Substitutions in an antibody Fv against an anti-sigma factor antagonist

The starting design was an antibody Fv, a pair of heavy-chain and light-chain variable domains, set against a largely helical face of the anti-sigma factor antagonist from Proteinivorax. All structures and binding outcomes described here were predicted by a computational model, and none was measured in an experiment.

Target sequence: MNIKFIYENNCIIAVVDGELDHHTGGKVREKLKKEIEKDLASNLIIDCEKLKFMDSSGLGVILGRYKELSAKDCNLILSGLRPNIKKVINLSGVDKIIKCYPDLNSAKSAVKEEY

Starting design: VH: EVQLQQSGPELVQPGASVKISCKTSGYTLSSYANHWVKQSHGKSLEWIGGIKGRSGKISYKQSFKDKATLTVDKSSSTAYMELNSLTSEDSAVYYCATNNAEYWGQGTLVTVSA VL: DILLTQSPAILSVSPGERVSFSCRASQSVLQLFHWFQQRINGSPRLLIEYADYLASGIPSRFSGSGSGTDFTLTINSVESEDIADYYCQQGLSDDETFGSGTKLEIK

Modelled complex:
Amino acid sequence: MNIKFIYENNCIIAVVDGELDHHTGGKVREKLKKEIEKDLASNLIIDCEKLKFMDSSGLGVILGRYKELSAKDCNLILSGLRPNIKKVINLSGVDKIIKCYPDLNSAKSAVKEEY
Amino acid sequence: EVQLQQSGPELVQPGASVKISCKTSGYTLSSYANHWVKQSHGKSLEWIGGIKGRSGKISYKQSFKDKATLTVDKSSSTAYMELNSLTSEDSAVYYCATNNAEYWGQGTLVTVSA
Amino acid sequence: DILLTQSPAILSVSPGERVSFSCRASQSVLQLFHWFQQRINGSPRLLIEYADYLASGIPSRFSGSGSGTDFTLTINSVESEDIADYYCQQGLSDDETFGSGTKLEIK
């Protein structure tokens, strides 16, 4: 599991590559928390285009970051969900509280309009 | 390291007000939520309310809306809760806590004399 | 309001036994669900966050499971230091409701 961070226009873009599950969740959680604690932007976009698999442990990581950011009046956004990941997000109801966009460009455009 | 240090115990008369402080270190109140919890003797934990440091947005449990007032002093990294019109029912330990209740203060005992 | 129902009110077990605490929410809280321990005269202590994530410094004999409405805290092998009250909490709504608690007693 690899995460790259890109900073632009009041956004932190976390590009995730690999799987987000019971095995990887702890490390992903800590990397995202560390970056959020820097307080360098009001929006976190998790770019999921290269995210291959996610289970319920991965949902917990995402929901935890959502609550952490909400406490700071900041936003969590998901982009580029593959069909298998999108099913997990939809069945769990997470898409009812976290905004999801088809790709990174759509997510970035939505953030610019609001700010 | 996150630490929450609360003000000391209070012995007060019925009808009085009390203001409890919660000084934080390692946690930026201007960017984070702060929550308050009541625990009456031998009873469960009861959420009172929370305030977001950045926006100042406040949420109260309905039963505490007219009892508690939450404020934050960003310059001193201190959160406050004021309890008004105290009665014996307000005698409890009061806790402050951080985001998702990950860190807790040591508690402040409030005793309303009979 | 989201109601949390903890059962049973009291668990009495012998050292080394496996014990489970139950909490049910009146509506789905996804995985925005937490467990706390409170020893006598102590502050609440976070054990499990987001249903199944073990908090920092918590012994591995503790585990959490569940999602939606039904949640379980498990102690694999109870130790004497685990004598405490245990509370569930939901974090979906702003009022962040707590359950009524379960007291763990050691025989």
């Amino acid at each position: 599991m690899n995460i790259k961070f890109i900073y632009e226009n009041n956004c932190i873009i976390a590009v995730v590559d690999g799987e987000l599950d019971h095995h990887t969740g702890g490390k992903v959680r800590e990397k995202l928390k560390k970056e959020i604690e820097k307080d360098l932007a009001s929006n976190l976009i998790i770019d999921c285009e290269k995210l291959k698999f996610m289970d319920s442990s991965g949902l917990g990581v995402i929901l935890g970051r959502y609550k952490e950011l909400s406490a700071k009046d900041c936003n969590l956004i998901l982009s580029g969900l593959r069909p298998n990941i999108k099913k997990v997000i939809n069945l769990s109801g997470v898409d009812k509280i976290i905004k999801c966009y088809p790709d990174l460009n759509s997510a970035k455009s939505a953030v610019k309009e609001e700010y | 390291e996150v630490q929450l240090q609360q003000s000391g115990p209070e012995l007060v008369q019925p009808g009085a007000s009390v203001k409890i402080s919660c000084k934080t270190s390692g946690y930026t109140l201007s960017s984070y939520a702060n929550h308050w919890v009541k625990q009456s003797h031998g009873k469960s934990l009861e959420w009172i309310g929370g305030i977001k440091g950045r926006s100042g947005k406040i949420s109260y449990k309905q039963s505490f809306k007219d009892k508690a007032t939450l404020t934050v002093d960003k310059s001193s990294s201190t959160a406050y809760m004021e309890l008004n019109s105290l009665t014996s029912e307000d005698s409890a330990v009061y806790y402050c806590a951080t985001n998702n209740a990950e860190y807790w203060g040591q508690g402040t005992l409030v005793t309303v004399s009979a | 309001d989201i109601l949390l129902t903890q059962s049973p009110a009291i668990l009495s077990v012998s050292p080394g036994e496996r014990v489970s605490f139950s909490c049910r929410a009146s509506q789905s809280v996804l995985q925005l669900f937490h467990w706390f321990q409170q020893r006598i005269n102590g502050s609440p202590r976070l054990l499990i966050e987001y249903a199944d994530y073990l908090a920092s410094g918590i012994p591995s004999r503790f585990s959490g499971s569940g999602s939606g409405t039904d949640f379980t805290l498990t102690i694999n092998s109870v130790e004497s230091e685990d004598i405490a009250d245990y509370y569930c909490q939901q974090g979906l709504s702003d009022d962040e409701t707590f359950g009524s608690g379960t007291k763990l007693e050691i025989k």

Residues are numbered sequentially along each chain, not by an antibody numbering scheme. The heavy chain lay over a charged patch of the target. Heavy-chain Lys52 and Arg54 formed salt bridges with target Asp73 and Asp39, respectively, while heavy-chain Glu102 paired with target Lys33. Heavy-chain Tyr32 rested against target Lys72, and heavy-chain Ala33 and Asn99 against target Ala71.

The light chain covered a more hydrophobic surface. Light-chain Leu30 and Leu32 met target Leu63, light-chain Tyr50 lay across target Gly64 and Lys67, and light-chain Gln31 hydrogen-bonded to the backbone of target Ser56. Light-chain Glu49 and Tyr53 both reached target Arg29. Each mutant was made from the best design available at that point, called the parent, and was compared with it.

The first mutant changed light-chain leucine 30 to phenylalanine and was expected to be a much weaker binder. The leucine, in CDR-L1, had touched target Leu63 and Ile97. Phenylalanine kept Leu63 but exchanged Ile97 for Ser92 and Val94. Both side chains are hydrophobic, so the difficulty probably lay in fitting a large, rigid ring against this surface.

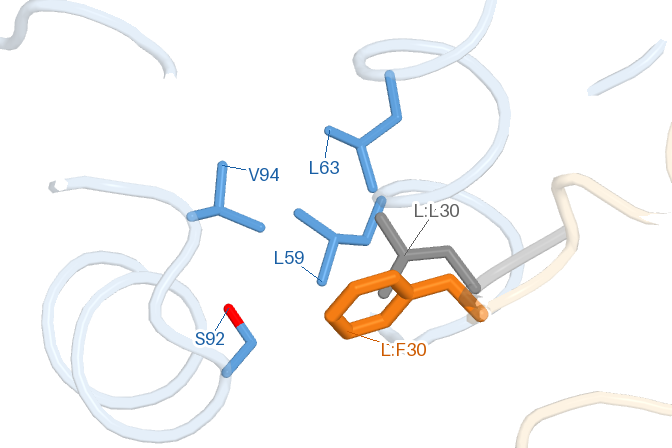
Light-chain leucine 30 to phenylalanine, with the old binder laid onto the new pose, the old side chain in gray, the new one in orange, and target Leu59, Leu63, Ser92 and Val94 in blue. Only one of the repeated predictions is pictured each time, with dashes for its possible hydrogen bonds; the discussion ignores those that don't recur across predictions.

Changing light-chain glycine 91 to serine was predicted to be advantageous. This CDR-L3 residue hydrogen-bonded through its backbone to target Lys67 both before and after, so the contacts did not explain the gain. Serine allows fewer backbone conformations than glycine and may have steadied the loop. This mutant became the parent.

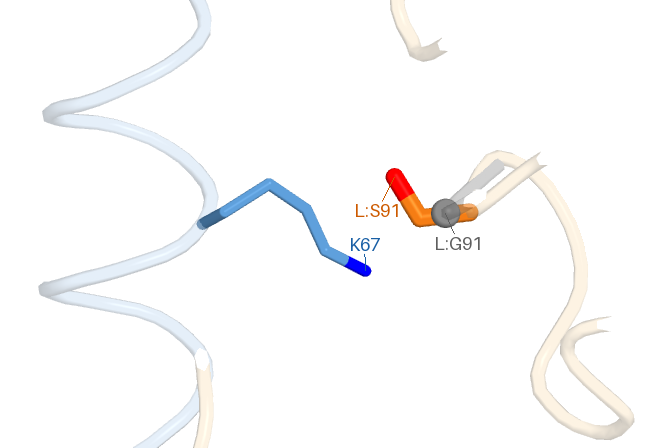
Light-chain glycine 91 to serine, beside target Lys67.

The substitution of heavy-chain arginine 54 to glutamine was inferior by the score. In the parent, this CDR-H2 arginine formed a salt bridge with target Asp39, hydrogen-bonded to Ser42 and leaned on Lys72. Glutamine, shorter and uncharged, only grazed the target. The loss of reach and of charge pairing was the likely cost, and arginine was retained.

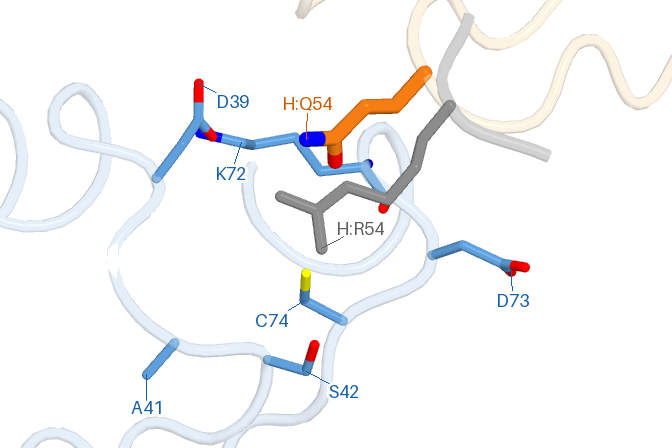
Heavy-chain arginine 54 to glutamine, with target Asp39, Ser42, Lys72 and Cys74.

A mutant changing light-chain leucine 30 to tyrosine was predicted to be severely damaging. Leucine in this parent lay against target Gly93 and Ile97, whereas the mutant could not be placed reliably on the target, so its contacts could not be interpreted. Together with the phenylalanine result, this suggested that aromatic rings suited the position poorly.

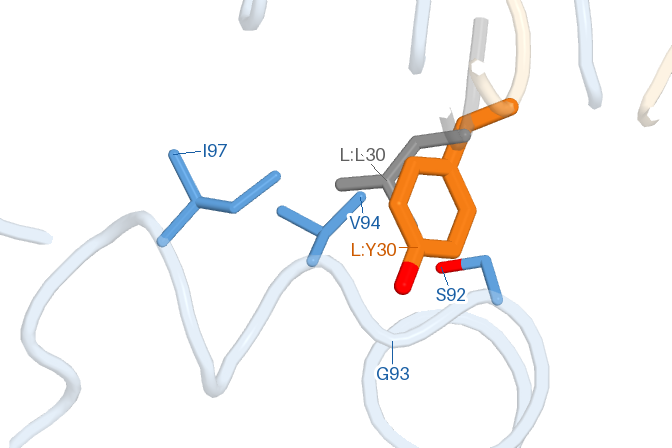
Light-chain leucine 30 to tyrosine, with target Ser92, Gly93, Val94 and Ile97.

The next mutant combined heavy-chain tyrosine 32 to arginine, alanine 33 to glycine and arginine 54 to tyrosine with light-chain leucine 92 to methionine. It was expected to be a weaker binder. Heavy-chain Arg32 gained a salt bridge with target Glu37 but brought a positive charge close to target Lys72, on which the tyrosine had rested. Heavy-chain Tyr54 offered target Asp39 a hydrogen bond in place of a salt bridge.

Heavy-chain Gly33 lost a faint contact with target Ala71, and light-chain Met92 brushed target Ile97 much as leucine had. Heavy-chain Gly53 gained a backbone hydrogen bond to target Ala71, while heavy-chain Lys52 lost its bond to target Ser70. The altered charge pairing may have been responsible, but no single substitution could be blamed.

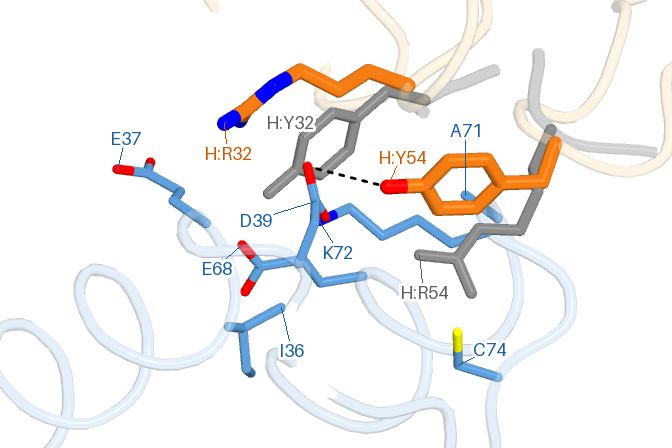
Heavy-chain arginine 54 to tyrosine and tyrosine 32 to arginine, with target Glu37, Asp39 and Lys72.

Changing light-chain tyrosine 53 to asparagine gave a mutant expected to be a stronger binder. The CDR-L2 tyrosine had leaned on target Arg29. Asparagine instead sat against target Gly60 and hydrogen-bonded to both the backbone and the side chain of Ser57. Glycine leaves a helix surface open to close approach, which plausibly suited a compact amide. Light-chain Asp52 also gained a hydrogen bond to target Ser56, and heavy-chain Glu102 recovered its salt bridge with target Lys33, although light-chain Leu32 drew away from target Leu63. The mutant became the parent, now carrying light-chain Ser91 and Asn53.

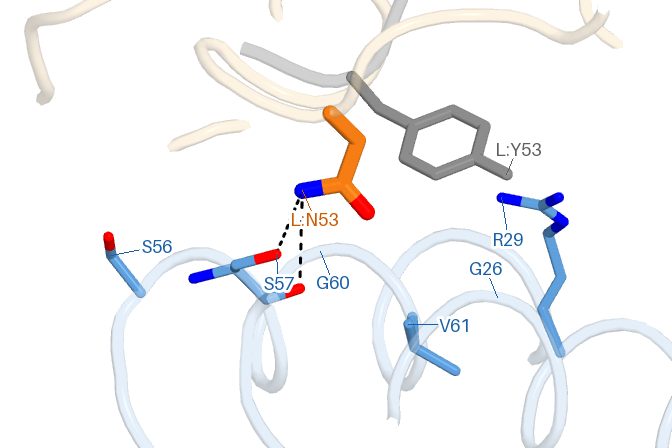
Light-chain tyrosine 53 to asparagine, with target Arg29, Ser56, Ser57 and Gly60.

The substitution of light-chain leucine 32 to phenylalanine was predicted to be tolerated, leaving the mutant about level with the parent. Leucine touched target Lys67, and the ring extended this to Leu63 and Tyr66, but light-chain Leu30 lost contact with target Gly93. Gain and loss within CDR-L1 may have cancelled, and the parent was kept.

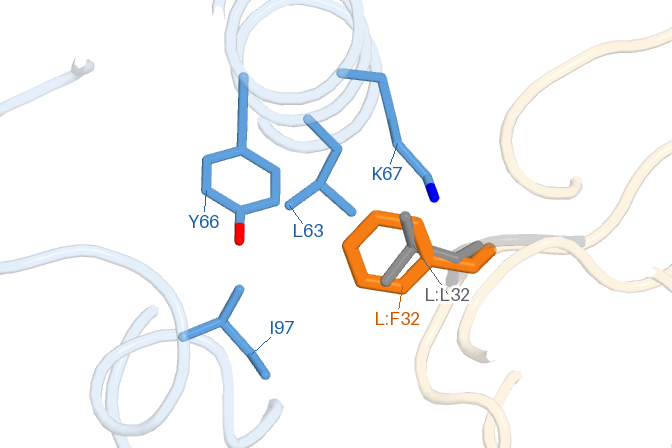
Light-chain leucine 32 to phenylalanine, with target Leu63, Tyr66, Lys67 and Ile97.

Changing light-chain leucine 54 to arginine made no clear difference by the score. The CDR-L2 leucine only skimmed target Arg29, and arginine found no lasting partner. The position appeared to contribute little, and the substitution was not carried forward.

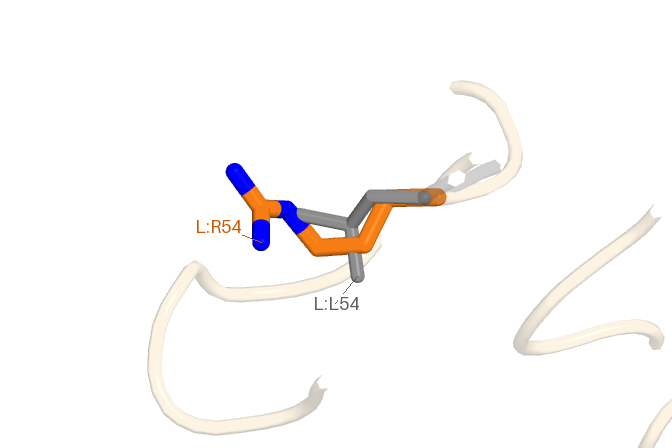
Light-chain leucine 54 to arginine, with no target residue near enough to be drawn.

A mutant changing light-chain asparagine 53 to serine was expected to be a weaker binder. The hydrogen bonds to target Ser57 and the contact with Gly60 disappeared. Serine can form hydrogen bonds, but it was probably too short to make these. Light-chain Leu32 regained target Leu63, while heavy-chain Tyr32 lost target Glu68 and heavy-chain Glu102 lost target Lys33, suggesting that the whole Fv had shifted.

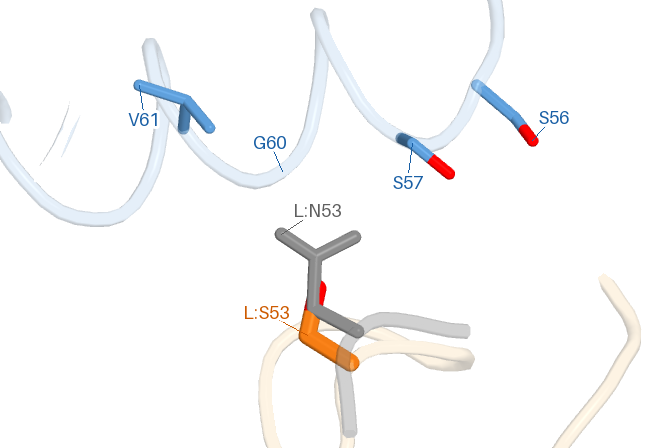
Light-chain asparagine 53 to serine, with target Ser56, Ser57, Gly60 and Val61.

Heavy-chain serine 31 to asparagine was then combined with light-chain glutamine 31 to leucine, glutamate 49 to leucine and tyrosine 50 to aspartate. The mutant was far inferior by the score. Heavy-chain Asn31 preserved a hydrogen bond to target Asp39, and light-chain Leu49 gave up only a marginal contact with target Arg29. Light-chain Leu31 touched target Leu59 and Leu63 but could not supply glutamine's hydrogen bond to Ser56.

Light-chain Tyr50 had spanned target Gly60, Leu63, Gly64 and Lys67, whereas aspartate reached only Gly60. Light-chain Asn53 also lost its bond to the backbone of target Ser57, though light-chain Leu32 regained target Leu63. Removing the broad ring and the backbone hydrogen bonds probably mattered, but their effects could not be separated.

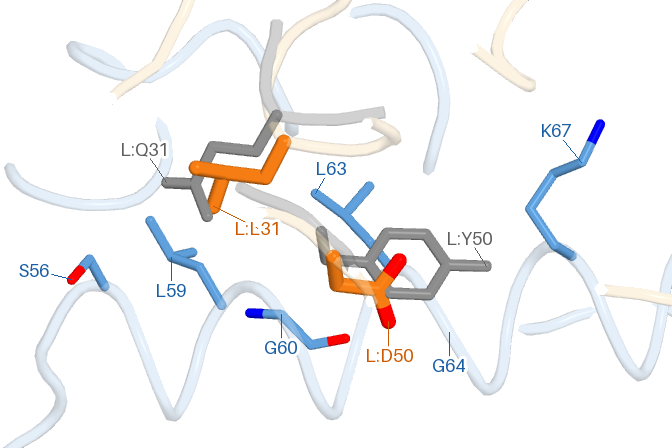
Light-chain glutamine 31 to leucine and tyrosine 50 to aspartate, with target Ser56, Leu59, Gly60, Leu63, Gly64 and Lys67.

Changing light-chain asparagine 53 to histidine was predicted to be strongly damaging. Histidine stayed against target Gly60 but made no hydrogen bond to Ser57, presumably because its ring could not place polar atoms where the amide had. Light-chain Leu32 again picked up target Leu63, but heavy-chain Tyr32 parted from target Glu68 and Lys72, and heavy-chain Glu102 from target Lys33.

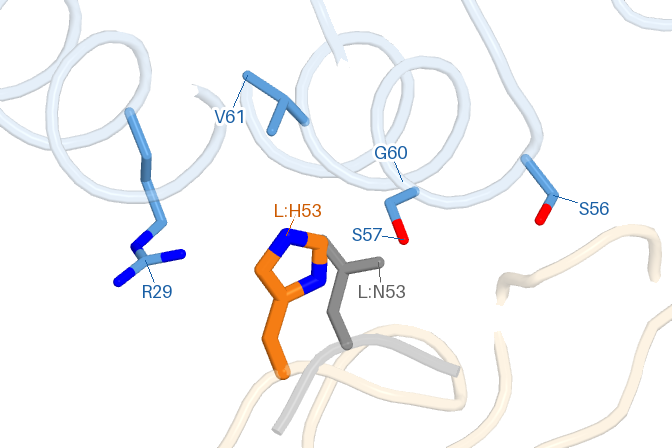
Light-chain asparagine 53 to histidine, with target Arg29, Ser57 and Gly60.

Another mutant joined heavy-chain serine 55 to asparagine with light-chain leucine 30 to arginine, leucine 32 to isoleucine and tyrosine 50 to leucine. It was expected to be a much weaker binder. In the parent, the serine hydrogen-bonded to target Asp73, and the light-chain residues covered the target helix from Gly60 to Lys67 along with Gly93 and Ile97. No dependable arrangement emerged for the mutant. A charge introduced beside target Ile97 and the loss of the tyrosine ring were plausible causes, but neither was tested alone.

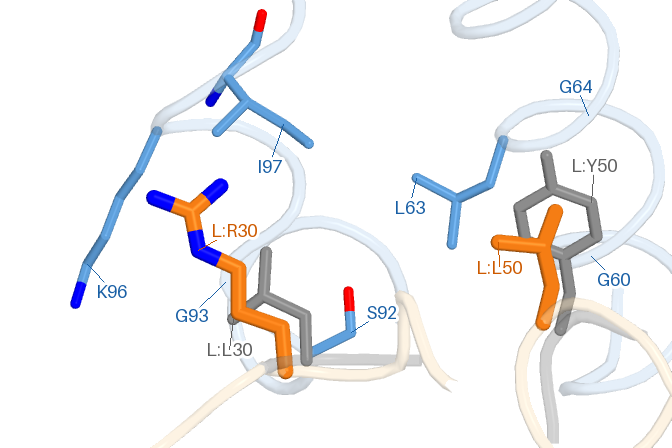
Light-chain leucine 30 to arginine and tyrosine 50 to leucine, with the mutant laid onto the parent's pose beside target Gly60, Leu63, Gly64, Gly93, Lys96 and Ile97.

The substitution of light-chain asparagine 53 to aspartate was greatly inferior by the score. Aspartate left target Ser57 and Gly60 and formed a salt bridge with Arg29. Heavy-chain Asn99 gained a hydrogen bond to the backbone of target Lys67, and light-chain Leu32 touched target Leu63, but these did not compensate. Aspartate has almost the shape of asparagine, yet it is charged and its side chain cannot donate a hydrogen bond. The comparison implied that the neutral amide mattered, and that matching its size was not enough.

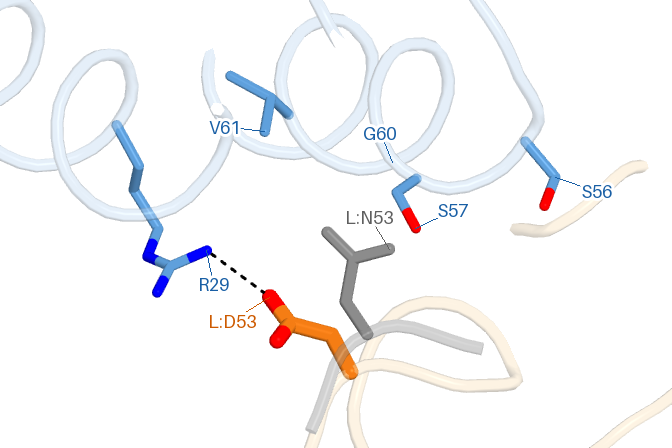
Light-chain asparagine 53 to aspartate, with target Arg29, Ser57 and Gly60.

Changing light-chain glutamine 31 to histidine was predicted to be damaging. Histidine kept the contact with target Leu59 and added Ser92, but lost the hydrogen bond to the backbone of Ser56. Light-chain Asn53 also lost a hydrogen bond to target Ser57. The flexible glutamine in CDR-L1 seemed to support a polar network shared with CDR-L2.

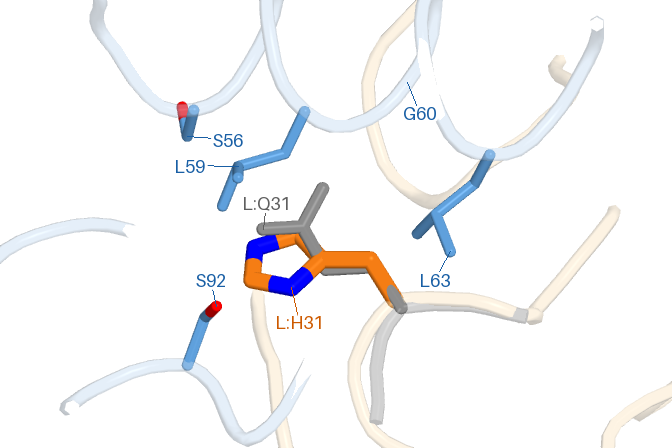
Light-chain glutamine 31 to histidine, with target Ser56, Leu59 and Ser92.

Heavy-chain alanine 33 to glutamate was combined with light-chain leucine 30 to isoleucine, leucine 32 to phenylalanine and leucine 92 to tyrosine. This mutant was superior by the score. Light-chain Ile30 lay against target Ser92 and Val94 instead of Gly93 and Ile97, while light-chain Phe32 covered target Leu63, Tyr66, Lys67 and Ile97. Heavy-chain Glu33 rested on target Ala71, which alanine had only brushed. Light-chain Tyr92, like the leucine before it, made no persistent contact.

The gain came despite the loss of contact between heavy-chain Arg54 and target Lys72 through packing, of a backbone hydrogen bond from heavy-chain Ser55 to target Asp73, and of a salt bridge from light-chain Glu96 to target Lys67. Light-chain Phe32 alone had been neutral, so at least one other substitution was evidently needed. It may have shared the hydrophobic patch better with light-chain Ile30, but that pair was not isolated. All four substitutions passed into the new parent.

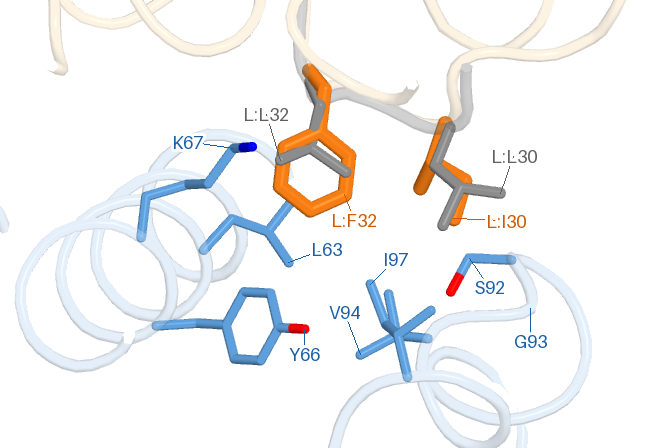
Light-chain leucine 32 to phenylalanine and leucine 30 to isoleucine, with target Leu63, Tyr66, Lys67, Ser92, Val94 and Ile97.

Changing heavy-chain isoleucine 58 to alanine was predicted to be tolerated, with no clear gain. Neither side chain engaged the target consistently from this CDR-H2 position, which probably explained the indifference. The parent was retained.

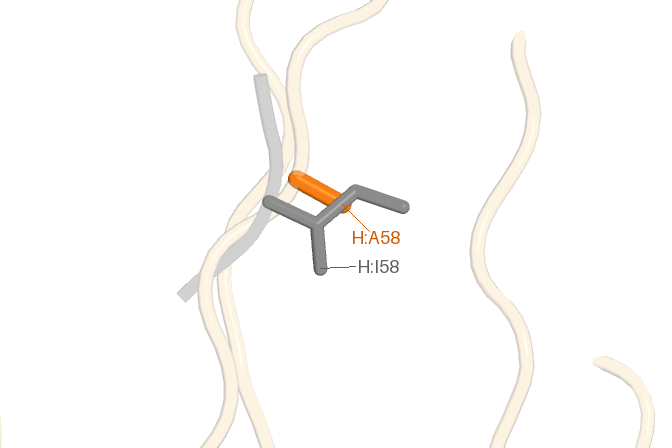
Heavy-chain isoleucine 58 to alanine, with no target residue close enough to appear.

A mutant changing light-chain glutamate 49 to tyrosine was expected to be a far weaker binder. The framework glutamate had scarcely reached target Arg29, whereas tyrosine lay against it, and heavy-chain Glu102 gained a salt bridge to the same residue. Heavy-chain Lys52 and Arg54 settled against target Ala71 and Lys72, respectively. However, heavy-chain Lys52 lost its bonds to target Ser70 and Asp73, and heavy-chain Tyr32 lost target Lys72. The added bulk may have tilted the Fv, buying a local contact at the expense of distant ones.

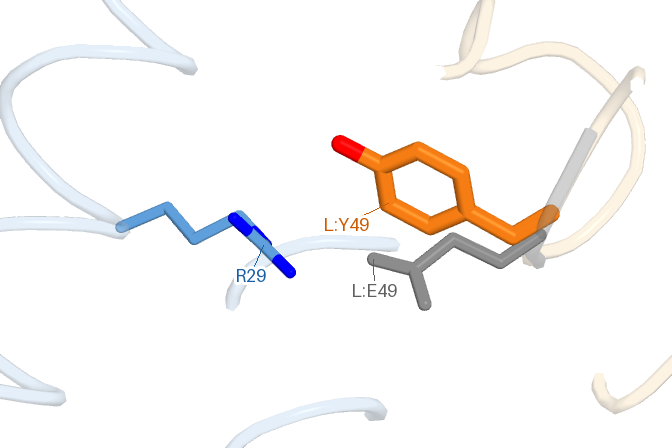
Light-chain glutamate 49 to tyrosine, beside target Arg29.

The substitution of heavy-chain asparagine 99 to glutamate was about equal to the parent by the score. Both residues rested on target Ala71 from CDR-H3. Heavy-chain Glu102 gained a salt bridge with target Arg29 without evident benefit, and the substitution was not kept.

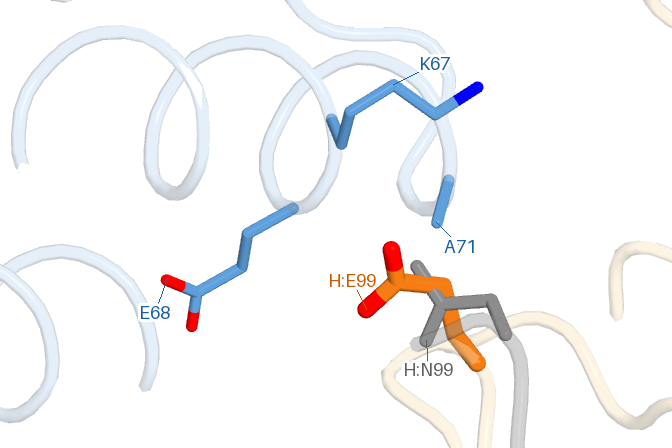
Heavy-chain asparagine 99 to glutamate, with target Lys67, Glu68 and Ala71.

The best design overall therefore carried heavy-chain Glu33 and light-chain Ile30, Phe32, Asn53, Ser91 and Tyr92. It was expected to be a much stronger binder than the starting design, and its interface was predicted with confidence.

Final design: VH: EVQLQQSGPELVQPGASVKISCKTSGYTLSSYENHWVKQSHGKSLEWIGGIKGRSGKISYKQSFKDKATLTVDKSSSTAYMELNSLTSEDSAVYYCATNNAEYWGQGTLVTVSA VL: DILLTQSPAILSVSPGERVSFSCRASQSVIQFFHWFQQRINGSPRLLIEYADNLASGIPSRFSGSGSGTDFTLTINSVESEDIADYYCQQSYSDDETFGSGTKLEIK

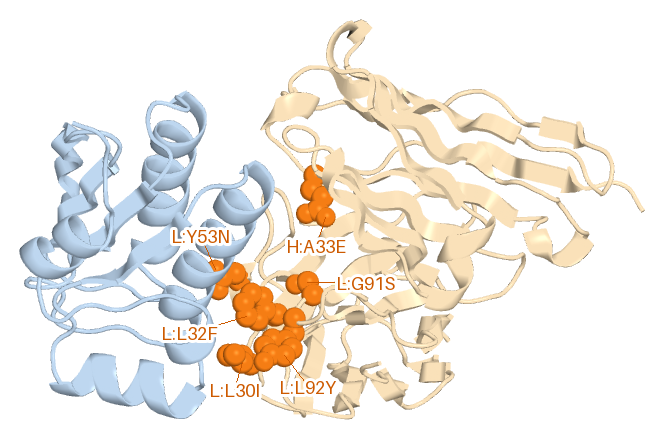
The whole final complex, with the target in pale blue, the binder in pale orange and the side chains that differ from the starting design as orange spheres.

Against this target, the predictions favored neutral amides facing target Ser56 and Ser57. Light-chain Asn53 outperformed tyrosine, serine, histidine and aspartate, and light-chain Gln31 outperformed histidine, with light-chain Asp52 completing the network. Next to it, the preferred design laid the rings of light-chain Tyr50 and Phe32 along the target helix from Gly60 to Lys67, although leucine had served about as well at position 32. An aliphatic residue was favored at light-chain position 30, and serine over glycine at light-chain position 91.

On the heavy-chain side, the favored interface matched charges, with Lys52 facing target Asp73, Arg54 facing target Asp39 and Glu102 facing target Lys33, while heavy-chain Tyr32 covered target Glu68 and Lys72. The predictions argued against aromatic rings at light-chain position 30, tyrosine at light-chain position 49 and removal of heavy-chain Arg54. They also disfavored replacing light-chain Tyr50, though that was tried only in combination. An added contact or salt bridge generally did not repay the loss of hydrogen bonds to target Ser56 and Ser57.